Design review of a minibinder against an iron-sulphur cluster biosynthesis protein

The site on this iron-sulphur cluster biosynthesis protein from Thermoactinomycetaceae posed a mixed chemical problem. Nonpolar side chains lay among many acidic ones, so a binder had to cover greasy surface without stranding charges that would otherwise be solvated by water.

Target sequence: MSIKIHIDDQAAEALLEKRPEESAALRLAVMNEGCGCGGDIWFEMNWDLPQVDDLQIEEAGVRIILDLKSQEYLEKELFLHYTPEKDAFSLKSRNQIYLHHIHL

Starting binder, 67 residues: QRERELALNLAVNSFMRKSRGLGEERRERVAEAAIRYYAERRGLSEEEYRRFREEFFVELERRLAAQ

Computed backbone of the complex, before any changes:
Amino acid sequence: MSIKIHIDDQAAEALLEKRPEESAALRLAVMNEGCGCGGDIWFEMNWDLPQVDDLQIEEAGVRIILDLKSQEYLEKELFLHYTPEKDAFSLKSRNQIYLHHIHL
Amino acid sequence: QRERELALNLAVNSFMRKSRGLGEERRERVAEAAIRYYAERRGLSEEEYRRFREEFFVELERRLAAQ
């Protein structure tokens, strides 16, 4: 499976400035309530440490990591934007907005 | 062991950022999901999960008290 992530220049700059340490990568993850009874899911974008089975994508100097399950919920072409006025990031595809104006 | 401490710090930092402005119920849900995600990704045993959860809330309380 391969996912292409387009990161605009200002988003890449902001991510690198905000990265808490060199070993941290930007994790895209699907979260759930964990009950197995079909509760809501939501997406998150967080600094985290890479794990052995993560898919790793490097774009514009930014390392992005995804676990196997989370990859199933994401489309193959994503766009990562930064809104400087809000100091906030958004992740979307051509079809939907996954995250809107979140802070890192 | 150093990696574990770093991962805990990243998780708590992320939670504090995401939980700003959330109501109590949603904040608790987000915290538990984050702890579960961490445990699942690392294959923690039940005992290891409980210890990580305790450490998470201890560190969170420490940071909130320092504000």

All structures were predicted, and every binding outcome was computed from them rather than measured. Each variant made one change to the current lead, the best design up to that point, and was compared with it.

Variant 1. The change was Y to W at position 37, in the binder's second helix, where tyrosine hydrogen-bonded to target R27 and D67 and lay against A29 and M31. Predicted affinity worsened sharply. The binder shifted, and tryptophan kept touching R27 and M31 but hydrogen-bonded to target E44 instead. Binder K18 lost its salt bridge to E44. The larger ring, lacking a hydroxyl, probably could not reproduce tyrosine's fit.

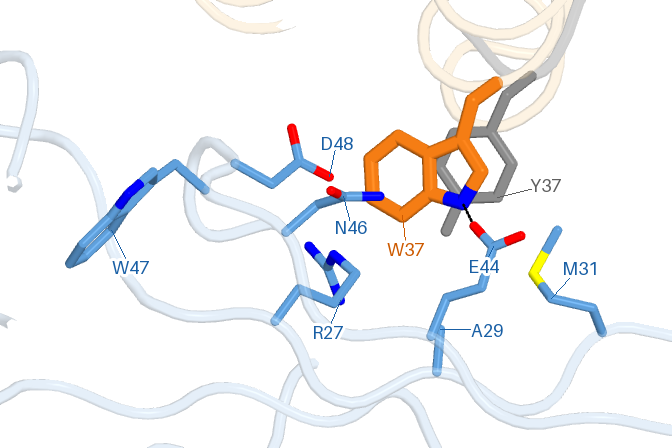
Y to W at position 37 near target R27, M31 and E44, with the old side chain gray, the new one orange and target residues blue. Throughout, dashed lines are the polar contacts of just the one model drawn; the text follows the consensus of the predictions, so the two can differ.

Variant 2. In the first helix, L to I at position 6 replaced a leucine resting against target E21 and L49. The change favored binding in the model and became the current lead. Isoleucine touched the same two residues, so the contacts did not explain the gain, though its different branching may have fitted better.

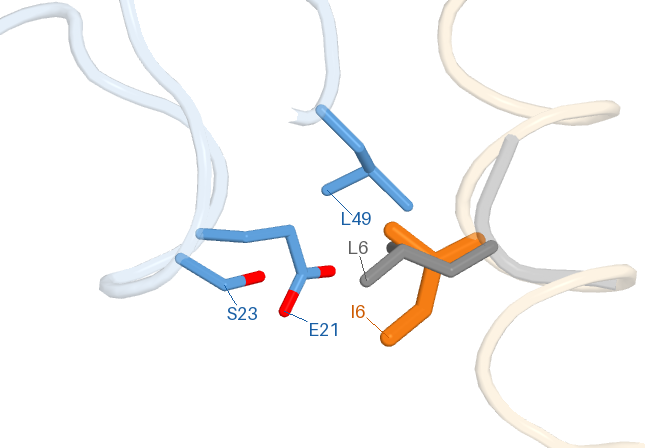
L to I at position 6, with target E21, S23 and L49.

Variant 3. R to G at position 17 removed a first-helix arginine that leaned on target L104. What followed was a large decline in predicted binding. Glycine only grazed target H103 and L104, and binder R36 and R41 lost polar contacts, although R41 gained a salt bridge to target D67. Glycine's flexibility may have loosened the helix.

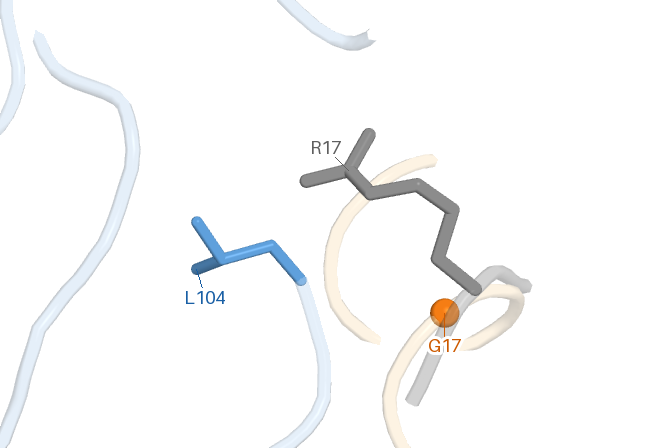
R to G at position 17, with target L104.

Variant 4. R to N at position 17 exchanged the same arginine, next to target L104, for a short amide. This variant was predicted to bind about equally and was not kept. Asparagine held no lasting contact, but the binder moved, pairing its R2 with target E21 and its E3 with Q51. The arginine's contact thus seemed dispensable, or at least replaceable.

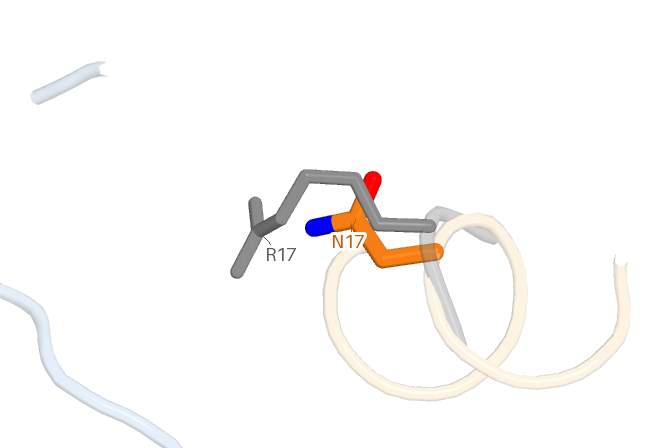
R to N at position 17, with no target residue near enough to draw.

Variant 5. The change was R to L at position 42, where the second-helix arginine formed a salt bridge with target D48 and touched Q51. Modelled affinity fell steeply. Leucine found no steady partner, and the binder shifted, losing first-helix contacts with target E44, N46 and L49. The charge pair had probably helped hold the binder in register.

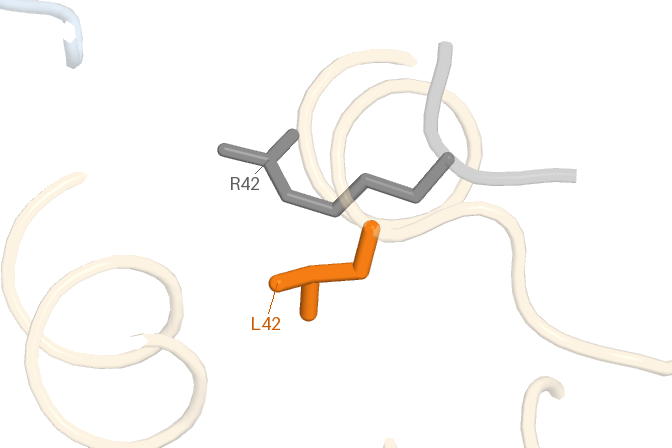
R to L at position 42, with no target residue within drawing range.

Variant 6. A to Y at position 33 enlarged a second-helix alanine that sat against target W42. The change strongly disfavored predicted binding. Tyrosine still met W42 and added a hydrogen bond to target E33, but the binder moved, and its L10 and K18 left target L49 and E44. The ring was probably too bulky for so close an approach.

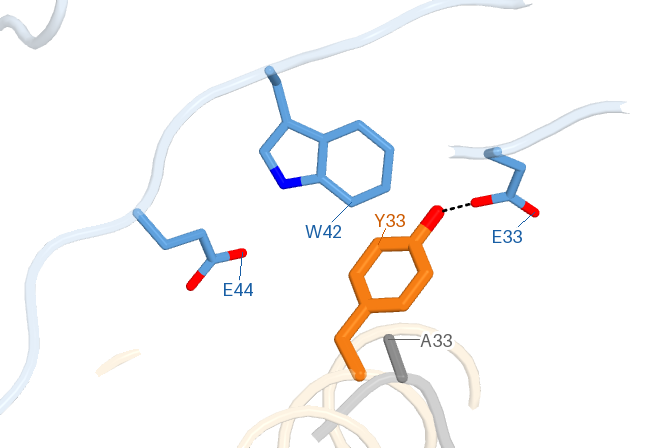
A to Y at position 33, with target E33, W42 and E44.

Variant 7. A to L at position 33 put an aliphatic side chain in place of that alanine beside target W42. The result was a decline in computed binding, though smaller than with tyrosine. Leucine kept the W42 contact, but the binder shifted again, and its I6 lost target E21. Both results suggested a limit on size here.

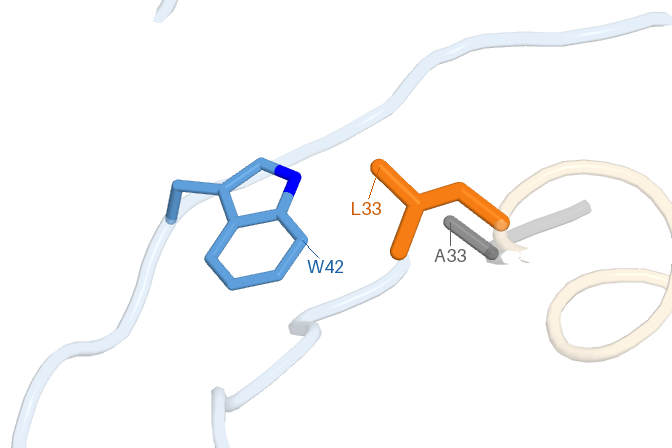
A to L at position 33, with target W42.

Variant 8. R to K at position 41 altered a second-helix arginine that bridged target D53 and D54, touched Q51 and D67, and lay near the like-charged R27. This variant was expected to bind worse. Lysine kept everything except the D53 salt bridge. Its single ammonium group apparently could not span two carboxylates as arginine's broad guanidinium had.

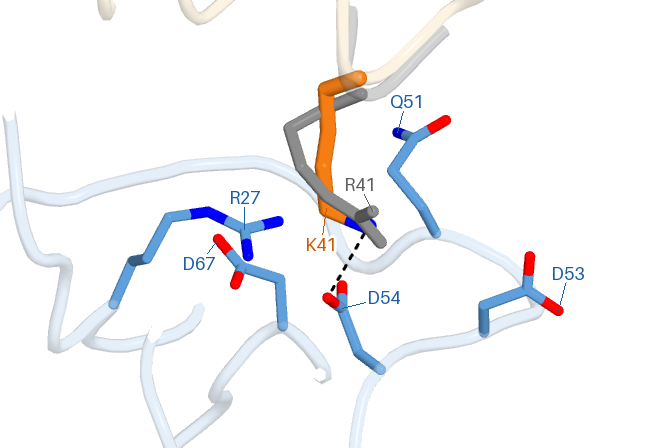
R to K at position 41, with target R27, Q51, D53, D54 and D67.

Variant 9. The change was R to P at position 17, again removing the arginine against target L104. Predicted affinity dropped heavily. Proline made no stable contact, and binder A33 and R36 lost their hold on target W42, N32 and G34. Since asparagine had been tolerated, the likeliest fault shared by proline and glycine was disruption of the helix.

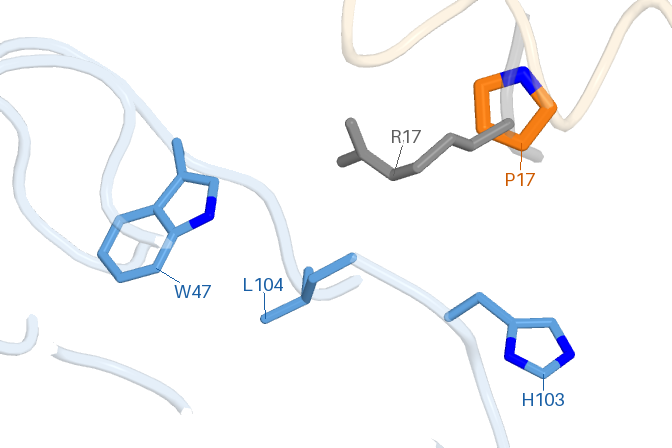
R to P at position 17, with target W47, H103 and L104.

Variant 10. R to E at position 36 reversed the charge of a second-helix arginine that hydrogen-bonded to the backbone of target N32 and E33 and touched G34. In the model, this weighed heavily against binding. Glutamate merely brushed G34, and binder Y37 lost its hydrogen bond to target R27. A carboxylate cannot donate hydrogen bonds to backbone carbonyls, and target E33 may also have repelled it.

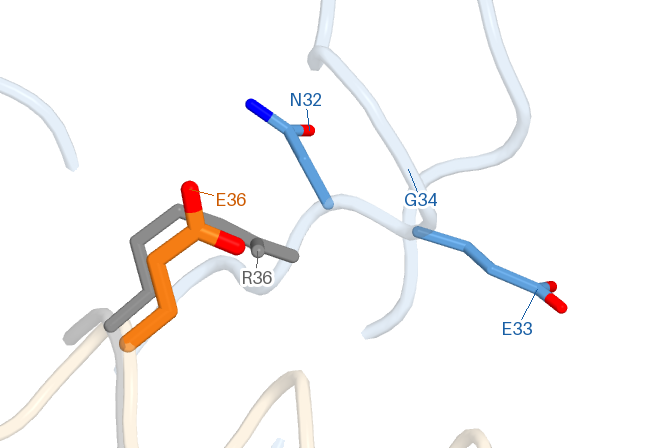
R to E at position 36, with target N32, E33 and G34.

Variant 11. R to N at position 41 put a short, neutral side chain where arginine paired with target D53 and D54. A large loss of predicted binding followed. The binder could not be placed reliably, so no new contacts could be read. Together with the lysine result, this suggested that both charge and arginine's shape mattered.

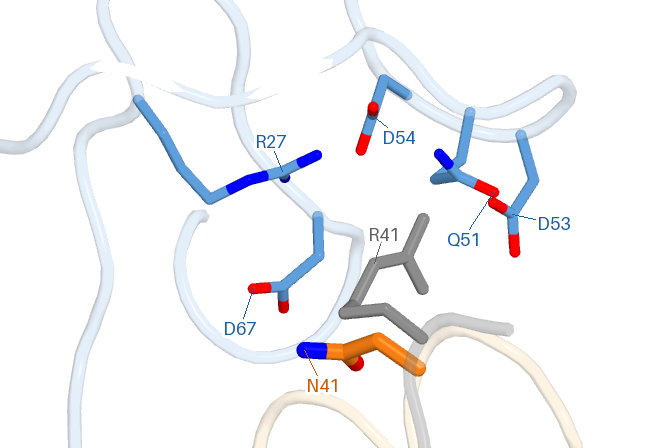
R to N at position 41, overlaid on the earlier pose, with target R27, D53, D54 and D67.

Variant 12. L to W at position 10 enlarged a first-helix leucine that touched target P20, W47, D48 and L49. The variant was predicted to bind about as well and was not adopted. The binder shifted, and tryptophan lay against target R27, A29, M31, E44 and N46, while binder S14, R17 and K18 lost contacts. The gains and losses may have cancelled.

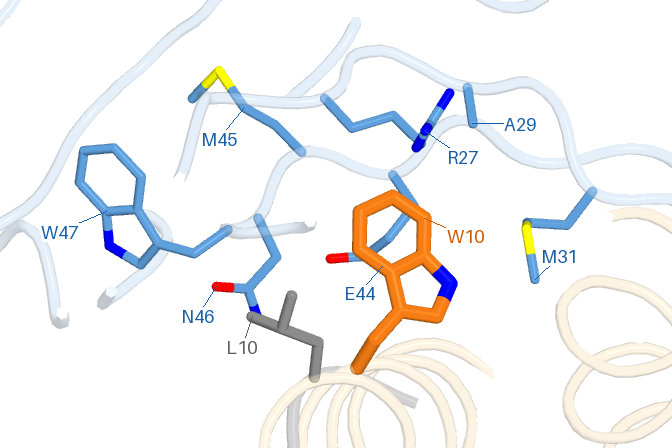
L to W at position 10, with target R27, A29, M31, E44 and N46.

Variant 13. The change was A to V at position 34, where the second-helix alanine scarcely reached target M31. Predicted affinity improved, and this became the current lead. Valine met target W42, and the binder resettled, with its R2 and E3 engaging target E21 and Q51 and its L10 moving from P20 and W47 to N46. Similar movement in variant 4 had brought no gain, so the added nonpolar contact was the likelier cause.

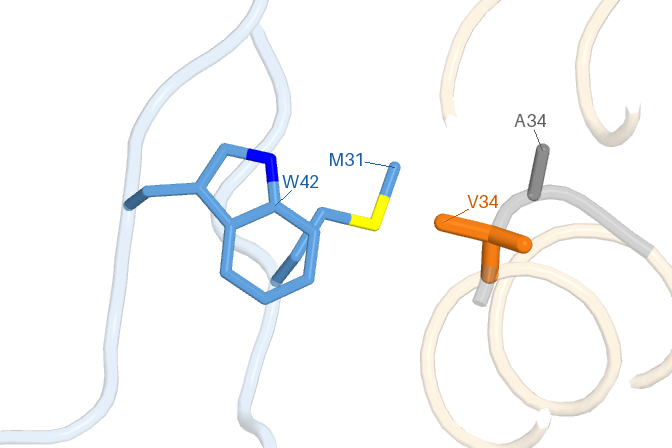
A to V at position 34, with target M31 and W42.

Variant 14. K to R at position 18 replaced a first-helix lysine that now rested on target W42. The change had a neutral influence on modelled binding and was set aside. Arginine kept that contact and added a salt bridge to target E33. The extra charge pair may only have repaid the cost of shedding water.

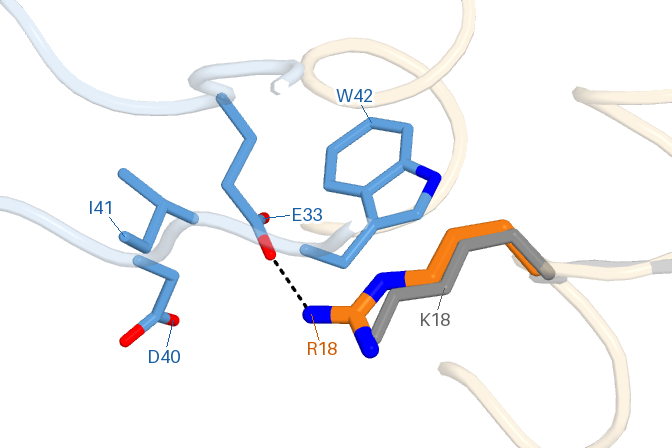
K to R at position 18, with target E33, D40, I41 and W42.

Variant 15. E to I at position 3 replaced a first-helix glutamate that lay along target L49 and hydrogen-bonded to Q51. Computed binding declined. Isoleucine hardly reached L49, and binder R26 and R42 lost contact with target E33 and Q51. Despite the leucine neighbor, this position seemed to need reach and a hydrogen-bond acceptor.

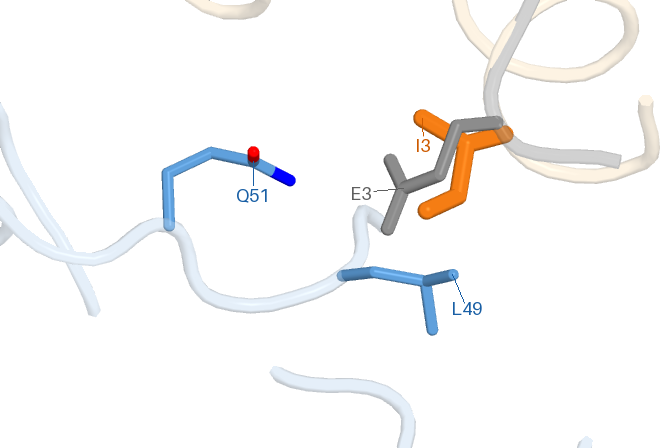
E to I at position 3, with target L49 and Q51.

Variant 16. L to A at position 10 trimmed the leucine, which now touched target N46 and D48. This variant was predicted to bind better and became the current lead. Alanine kept only N46, but binder I6 gained target E21 and D48, and binder S14 reached E44. The smaller side chain probably let the helix settle closer, whereas tryptophan, in an earlier lead, had been accommodated with a change of pose.

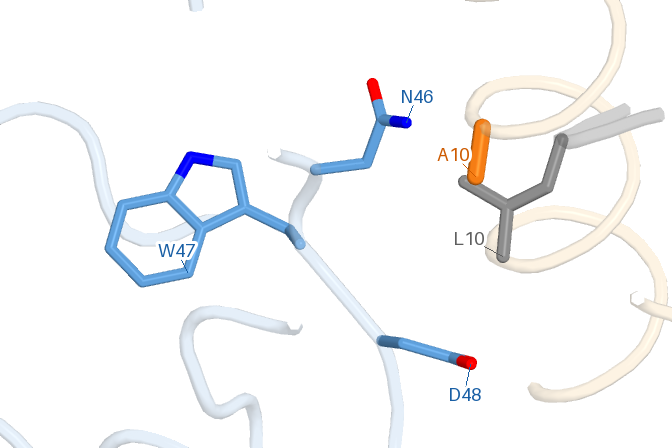
L to A at position 10, with target N46, W47 and D48.

Variant 17. The change was N to H at position 13, a first-helix asparagine in only glancing contact with target N46. Predicted affinity was maintained, and the current lead stood. Histidine hydrogen-bonded to the backbone of target H103 and touched L104. These contacts at the target's chain end, possibly a mobile region, apparently added little.

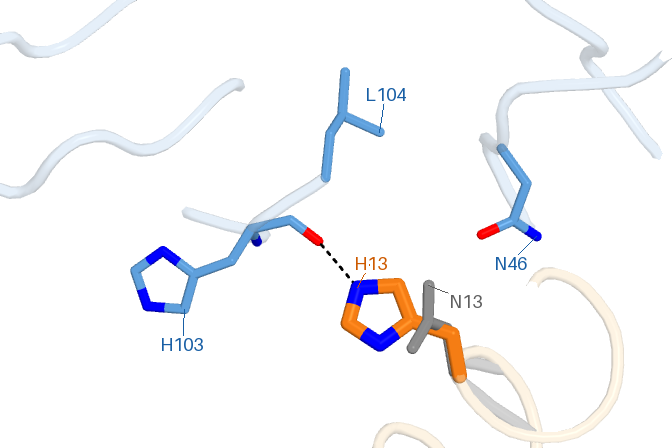
N to H at position 13, with target N46, H103 and L104.

The best design overall was variant 16, which carried L to I at position 6, A to V at position 34 and L to A at position 10. Its interface was modelled with confidence, and its predicted binding was far better than that of the starting binder.

Final binder: QREREIALNAAVNSFMRKSRGLGEERRERVAEAVIRYYAERRGLSEEEYRRFREEFFVELERRLAAQ

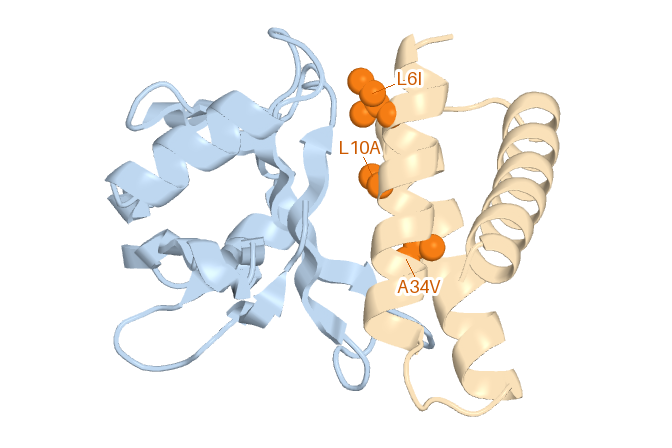
The final complex, with the target pale blue, the binder pale orange and the side chains changed from the start as orange spheres.

For this target, the predictions favored a second helix anchored by arginines: binder R41 across target D53 and D54, R42 against D48, and R36 on the backbone of N32. They also favored binder Y37, with its ring over target A29 and M31 and its hydroxyl toward D67. Around target W42, the preference was for a small residue at binder position 33 and a modest nonpolar one, valine, at 34.

On the first helix, the predictions favored a hydrogen-bonding glutamate at position 3 for target Q51, isoleucine at 6 against L49, and alanine at 10 beside N46. Positions 13 and 18 tolerated the alternatives tried, without benefit from the added contacts. Binder R17 had been replaceable by asparagine earlier, but in the final model it engaged target E44, M45, N46 and H103, so that tolerance may no longer hold. The predictions argued against glycine or proline at 17, bulk at 33, tryptophan at 37, a short nonpolar residue at 3, and giving up the arginines at 36, 41 and 42, even for lysine at 41.